# Fitting an antibody Fv to the surface of AlpA

The site on AlpA, a putative DNA-binding transcriptional regulator from Pseudomonadota, posed a mixed chemical problem. Its helices and loops placed leucines, prolines and aromatic rings near charged and polar groups. A binder had to cover nonpolar surface without leaving buried polar atoms short of partners.

Target sequence: MTLELPGLLEKTAFLREKQLVGDAKKQIAGLLPFSRATLWRRVKNGTFPAPIKLSERTTAWSTAEIRKWIADPTGYRASNIHAYR

Starting Fv: VH: QVQLQQSGPRLVRPSQTLSLTCAISGDSITRRFSTHSWIRQSPSRGLEWLGRTGGRYPDYNDYAVSVKSRITVNPDTSRNQFTLQLNSVTPEDTALYYCARFAIVGGGGGDEQTAYWGQGTLVTVSS VL: QSALTQPASVSGSPGQSITISCTGTSSDVGSPYVFNWYQQHPDKAPKVLLYEVSQRPSGVSSRFSGSKSGNTASLTISGLQAEDQADYHCSSYGSSSHLVFGGGTKLTVL

Modelled complex:
Amino acid sequence: MTLELPGLLEKTAFLREKQLVGDAKKQIAGLLPFSRATLWRRVKNGTFPAPIKLSERTTAWSTAEIRKWIADPTGYRASNIHAYR
Amino acid sequence: QVQLQQSGPRLVRPSQTLSLTCAISGDSITRRFSTHSWIRQSPSRGLEWLGRTGGRYPDYNDYAVSVKSRITVNPDTSRNQFTLQLNSVTPEDTALYYCARFAIVGGGGGDEQTAYWGQGTLVTVSS
Amino acid sequence: QSALTQPASVSGSPGQSITISCTGTSSDVGSPYVFNWYQQHPDKAPKVLLYEVSQRPSGVSSRFSGSKSGNTASLTISGLQAEDQADYHCSSYGSSSHLVFGGGTKLTVL
Repeated sequence: MTLELPGLLEKTAFLREKQLVGDAKKQIAGLLPFSRATLWRRVKNGTFPAPIKLSERTTAWSTAEIRKWIADPTGYRASNIHAYR
Repeated sequence: QVQLQQSGPRLVRPSQTLSLTCAISGDSITRRFSTHSWIRQSPSRGLEWLGRTGGRYPDYNDYAVSVKSRITVNPDTSRNQFTLQLNSVTPEDTALYYCARFAIVGGGGGDEQTAYWGQGTLVTVSS
Repeated sequence: QSALTQPASVSGSPGQSITISCTGTSSDVGSPYVFNWYQQHPDKAPKVLLYEVSQRPSGVSSRFSGSKSGNTASLTISGLQAEDQADYHCSSYGSSSHLVFGGGTKLTVL
């Protein structure tokens, strides 16, 4: 049983890394089709939304930005990749 | 294997609506992280993206600025198809029309993205 | 406005290496980090050769390689073969995530 990503995006404002890519040690599948390594590679090269810091130790992704990625996953471009270096 | 098969008329009169259909086999149009587009090709403009649908998520539809006022791309999930409607055509809309499916594909060691194209439909707009 | 710029044609002899360039502008074309390449034989649909600059799908020969420098992506075909004679298109995405194509390059194998 898997909650569909668009439905989850309507109910929450932010998602955490483990929700997106899962946790292999706990055998929990992520919402995205790629690994943690792929997630961060795509964040770095601007092909997936960059996270924001909700606090000093809390990093999350805006669901509004993830909706833009879902609209065109192969062609998504972050607005300002230099801001997240 | 995913395949895209196009159908629709090859001759359309100016001012009429061009309608094309793309049928998908081997995978669902509603597969997560996929989009389905119409792209046309002409000698004067080369390849030109027209618009896309996100399958069962119509809020994710988007269209090229050049045709936005005249175009609709709609999924038909029950038939595993998507359509192009381009209103008020002129001879400048004469082109070879392709449907295409783009997807992010997960999994260990395999491809991360795929792109599949239909066979193309040459549409002539003339009176 | 600006699109992806490719040379109209290139040529090479069997066994040689050739390179096809694709140059975008920073203002009108999407991220230079997302360049794709398509091969199109006469009367056929385009087929993806490379995505995300240099990633090669299954079934694509390792003779095809890609790189970028600044706003210019390059497709290199080593060990040129007669079957490589085709049109080659680069693509990227504009600021609205709309797909943008270069004008295409006709490769002639001499």

All structures and effects described here came from computation rather than experiment. Residues were numbered sequentially along each chain, not by an antibody convention. Each trial was built on and compared with the best design so far, called the working design.

## Trial 1

The edits were heavy-chain F33S+G106K. In CDR-H1, F33 lay against target L5, L32, P33, W69 and P73, while G106 in CDR-H3 grazed target P33. The variant was predicted to underperform the working design and was dropped. It could not be placed reliably, but serine plausibly left a hydrophobic patch uncovered.

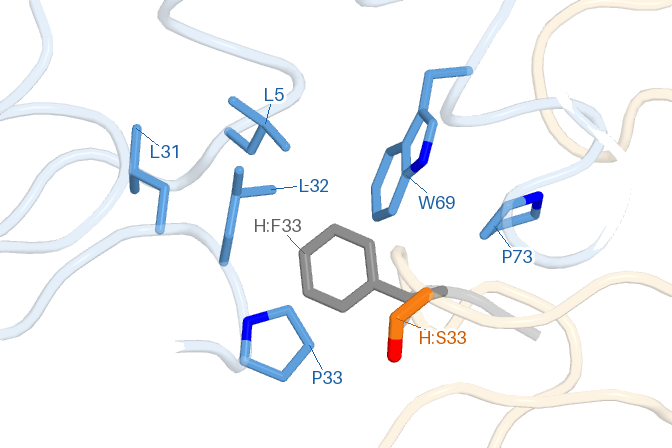
Heavy-chain F33S near target L5, L32, P33 and W69, with the old side chain gray, the new one orange and target residues blue. Throughout, dashed lines are the polar contacts of just the one model drawn; the text counts only contacts that most of the models share.

## Trial 2

Heavy-chain R32W+T35R altered CDR-H1, where R32 hydrogen-bonded to the backbone of target L31 and T35 skimmed target A71, D72 and P73. Predicted affinity turned out much lower, and neither edit was kept. No dependable structure emerged, so crowding by the bulky replacements remained a guess.

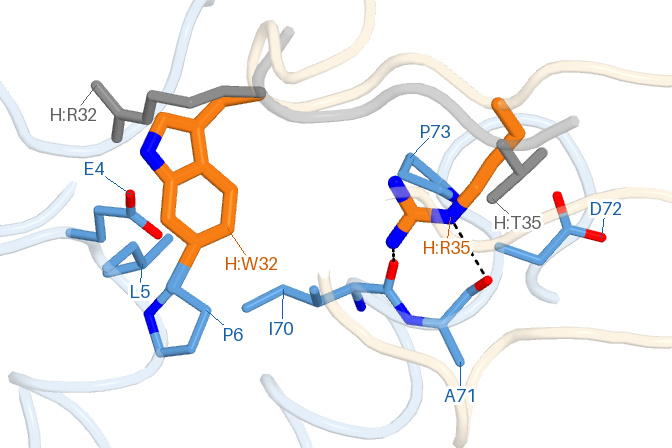
Heavy-chain R32W+T35R beside target L5, A71, D72 and P73.

## Trial 3

Heavy-chain Y60M+G106I replaced a CDR-H2 tyrosine resting on target I70 and A71, along with the glycine near target P33. The pair was computed to be affinity-reducing and was set aside. Its binding geometry was uncertain; losing either the flat ring or glycine's flexibility could have mattered.

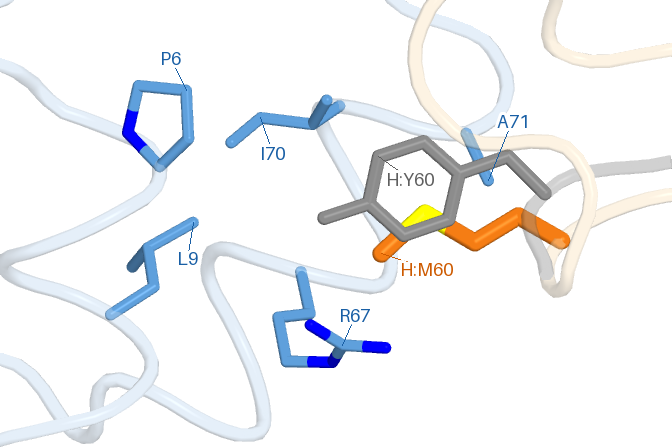
Heavy-chain Y60M beside target R67, I70 and A71.

## Trial 4

Heavy-chain T35L+I104Q changed the threonine near target D72 and a CDR-H3 isoleucine covering target P33, P73 and T74. Modelled binding deteriorated sharply, so the working design stood. New contacts could not be assigned, though polar glutamine probably suited two proline rings poorly.

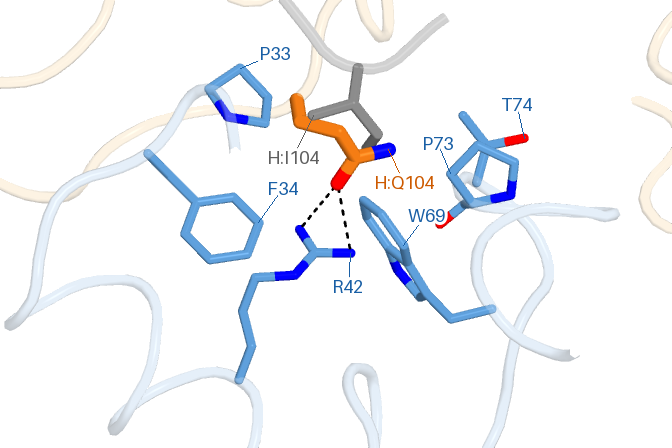
Heavy-chain I104Q among target P33, P73 and T74.

## Trial 5

Heavy-chain F33V+I104S shrank two side chains that both met target P33 and P73. The edits were expected to make binding far weaker and were discarded. Without a trustworthy pose, lost nonpolar coverage was only an inference, although it also fitted trials 1 and 4.

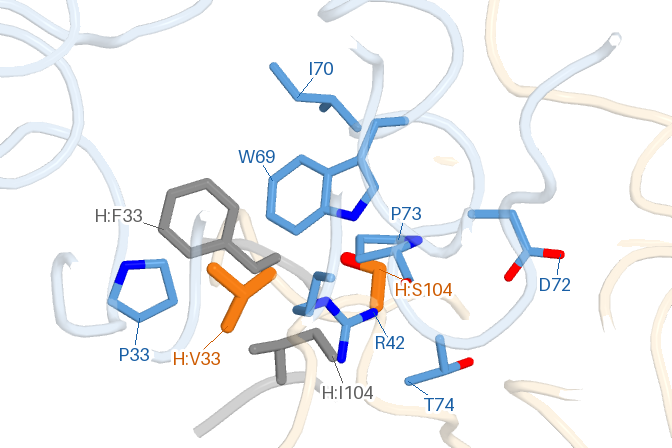
Heavy-chain F33V+I104S laid onto the earlier design's pose, near target P33, W69 and P73.

## Trial 6

Heavy-chain V105W + light-chain S31Y enlarged a CDR-H3 valine that brushed target P33 and a CDR-L1 serine lying against target R77. In the prediction, this binder fell far behind the working design and was dropped. It had no well-defined placement, and either ring may have lacked room.

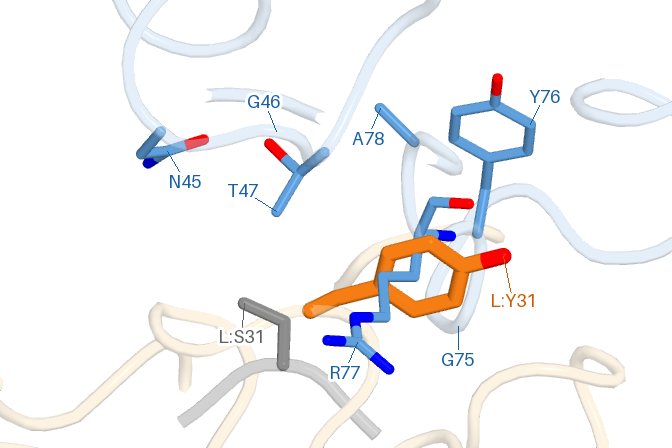
Light-chain S31Y laid onto the earlier design's pose, near target T47, Y76 and R77.

## Trial 7

Heavy-chain G54S+Q113E changed a CDR-H2 glycine with no lasting target contact and a CDR-H3 glutamine resting on target T74. Predicted affinity came out higher, and both edits entered the working design.

Heavy-chain E113 still met target T74 and added a salt bridge to target R42, while heavy-chain S54 grazed target A71. Glutamate offered nearly glutamine's shape with a complementary charge, a likely benefit, although neither edit was tested alone.

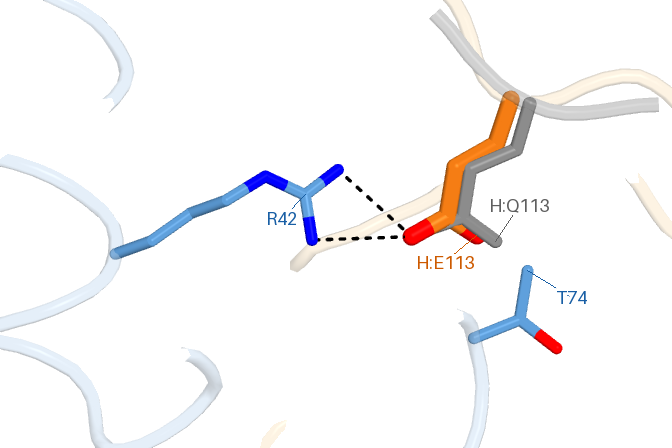
Heavy-chain Q113E with target R42 and T74.

## Trial 8

Light-chain V34G+Q55Y replaced a CDR-L1 valine touching target T47 and a CDR-L2 glutamine without a regular partner. The computation classed the pair as affinity-reducing, and it was not kept. Light-chain Y55 leaned on target R41 and hydrogen-bonded to it, but light-chain G34 lost the valine's contact. That loss may have outweighed the gain.

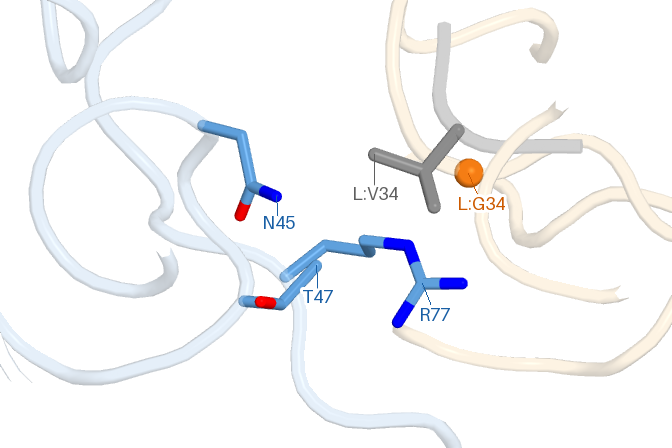
Light-chain V34G beside target N45, T47 and R77.

## Trial 9

Heavy-chain T35Y + light-chain Q55D changed the threonine, now against target D72, and the same unpartnered glutamine. Binding was predicted to deteriorate greatly, leaving the working design unchanged. No reliable complex was obtained, but tyrosine may have been too large, as arginine and leucine may have been there.

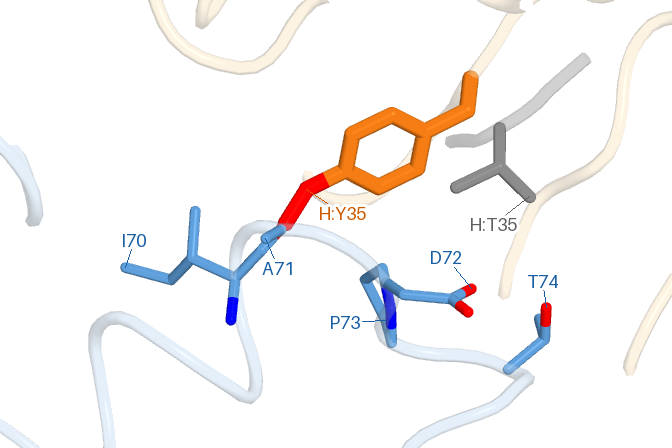
Heavy-chain T35Y near target A71, D72 and P73.

## Trial 10

Heavy-chain T35H+V105L revisited the threonine on target D72 and the valine bordering target P33. The pair was expected to weaken binding greatly and was discarded. Its pose was unresolved. Every larger residue tried at heavy-chain position 35 had fared badly whatever its chemistry, suggesting limited space, though each came with a second edit.

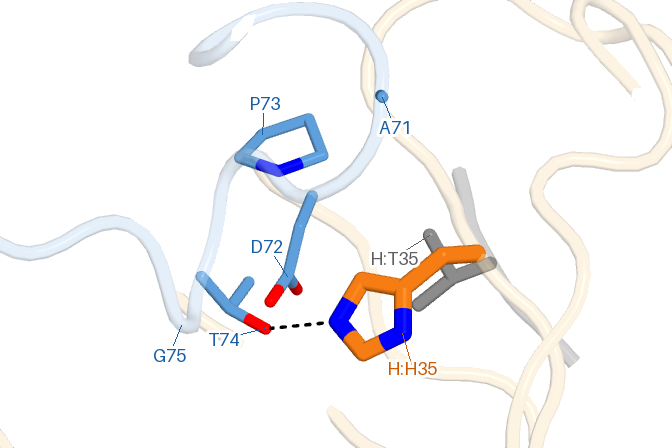
Heavy-chain T35H near target D72, P73 and T74.

## Trial 11

Heavy-chain S34A+R56F replaced a CDR-H1 serine lacking persistent contacts and a CDR-H2 arginine that only brushed target E4. The variant was predicted to outperform the working design and took its place.

Heavy-chain F56 settled against target L5, P6, L9 and I70, while heavy-chain A34 still had no partner. Heavy-chain F33 also reached target I70, and heavy-chain S54 closed on target A71, hydrogen-bonding to its backbone. Covering a nonpolar helical patch with a ring seemed the likeliest explanation, though alanine could have helped indirectly.

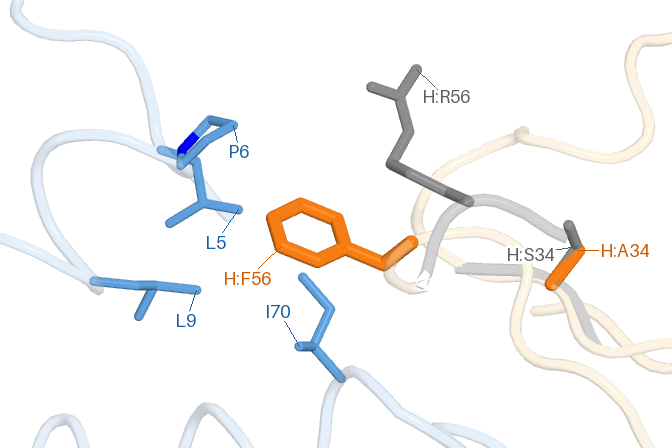
Heavy-chain S34A+R56F, with the old binder laid onto the new pose, near target L5, P6, L9 and I70.

## Trial 12

Heavy-chain F56L+E113Q exchanged the ring on that patch and the glutamate paired with target R42. Computed affinity turned out far lower, so both earlier residues stayed.

The pose shifted. Heavy-chain L56 held no stable contact, and heavy-chain Q113 merely skimmed target R42 and T74. Other contacts came and went, including a new hydrogen bond from heavy-chain E112 to target T38. The result supported a role for the ring, the salt bridge or both, without separating them.

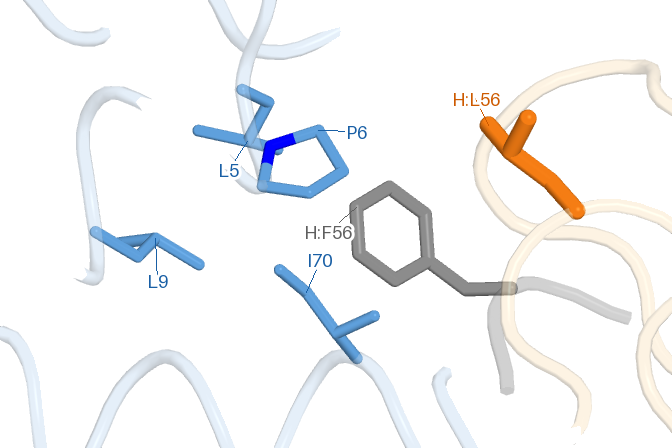
Heavy-chain F56L with target L5, P6, L9 and I70.

## Trial 13

Heavy-chain R32S + light-chain V53D changed an arginine that now lay on target L5 and a CDR-L2 valine with no consistent contact. The pair was predicted to be affinity-enhancing and was carried forward.

Heavy-chain S32 only grazed target I70 and P73, light-chain D53 found no steady partner, and heavy-chain I104 lost touch with target T74. These contacts did not explain the gain. A more negative binder might have suited the site's arginines at longer range.

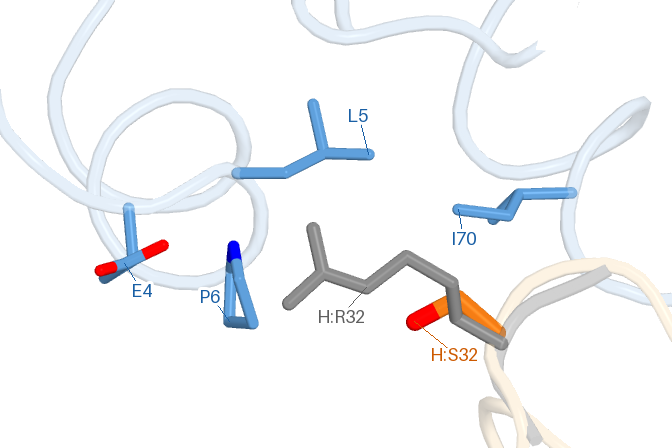
Heavy-chain R32S near target E4, L5, P6 and I70.

## Trial 14

Heavy-chain V105A + light-chain S97I altered the valine bordering target P33 and a CDR-L3 serine hydrogen-bonded to target N80. Modelled binding deteriorated, and the edits were dropped.

Heavy-chain A105 still brushed target P33, while light-chain I97 skimmed target D72, G75 and Y76. Losing the serine hydroxyl probably cost more than was recovered by a new hydrogen bond between heavy-chain D111 and target S35.

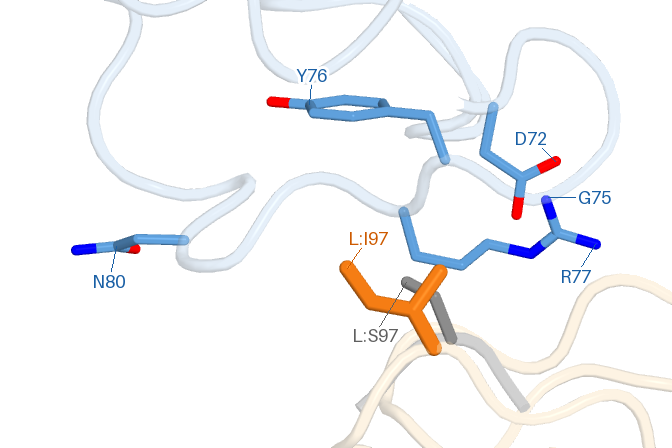
Light-chain S97I near target D72, G75, Y76 and N80.

## Trial 15

Heavy-chain Y57R + light-chain V34A replaced a CDR-H2 tyrosine spanning target R67, I70 and A71 and the valine on target T47 and R77. Together they were expected to make binding much weaker, and neither was retained.

Heavy-chain R57 scarcely reached target R67, where like charges may have repelled, and heavy-chain F56 lost target L9. Light-chain A34 kept only faint contacts, consistent with the apparent cost of shortening that side chain in trial 8.

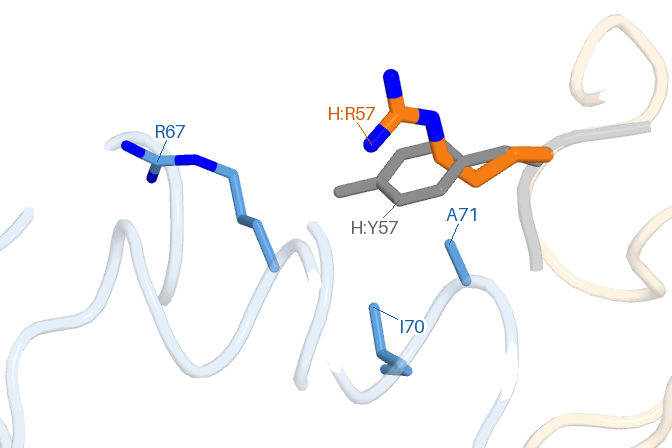
Heavy-chain Y57R with target R67, I70 and A71.

## Trial 16

Heavy-chain I104L+G109D changed the isoleucine on target P33 and P73 and a CDR-H3 glycine grazing target S35. The variant was predicted to underperform the working design and was set aside.

Heavy-chain L104 kept both prolines and added target W69 and T74, while heavy-chain F102 lost target T74. Heavy-chain D109 still only grazed target S35. The contacts gave no clear explanation; altered branching or reduced loop flexibility could have been responsible.

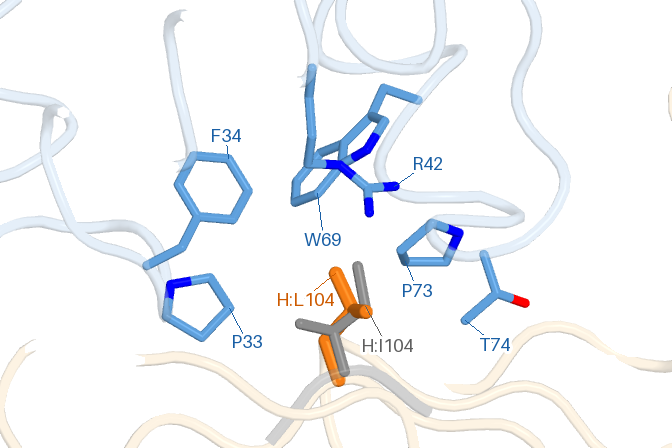
Heavy-chain I104L among target P33, W69, P73 and T74.

## What the predictions favored

The best design came from trial 13 and was predicted to be far better than the start. It carried heavy-chain R32S+S34A+G54S+R56F+Q113E and light-chain V53D.

Final Fv: VH: QVQLQQSGPRLVRPSQTLSLTCAISGDSITRSFATHSWIRQSPSRGLEWLGRTSGFYPDYNDYAVSVKSRITVNPDTSRNQFTLQLNSVTPEDTALYYCARFAIVGGGGGDEETAYWGQGTLVTVSS VL: QSALTQPASVSGSPGQSITISCTGTSSDVGSPYVFNWYQQHPDKAPKVLLYEDSQRPSGVSSRFSGSKSGNTASLTISGLQAEDQADYHCSSYGSSSHLVFGGGTKLTVL

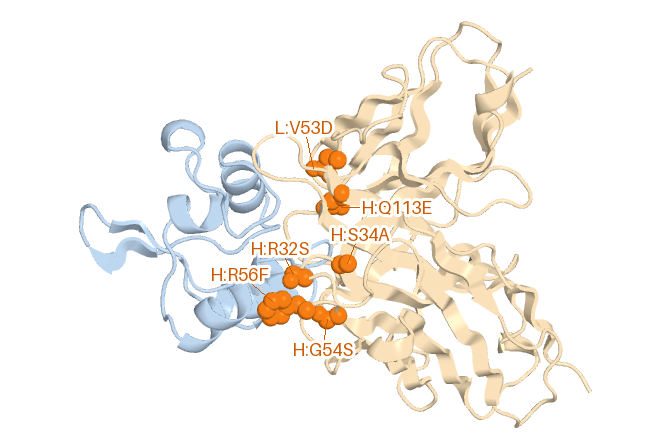
The final complex, with the target pale blue, the binder pale orange and side chains that differ from the start as orange spheres.

The predictions favored aromatic side chains at heavy-chain positions 33, 56, 57 and 60, covering the nonpolar surface around target L5, P6, L9, W69, I70 and A71. They also favored heavy-chain I104 on target P33 and P73, and light-chain V34 on target T47 and R77.

Acidic residues suited the basic patch, with heavy-chain E113 pairing with target R42 and light-chain E52 with target R41 and R42. Heavy-chain S54, light-chain Y93 and light-chain S97 supplied hydrogen bonds to target A71, T74 and N80, respectively.

The predictions disfavored enlarging heavy-chain T35, shrinking the hydrophobic contact residues or making them polar, and placing a positive charge beside target R67. Because every trial paired two edits, each preference at a single position remained an inference.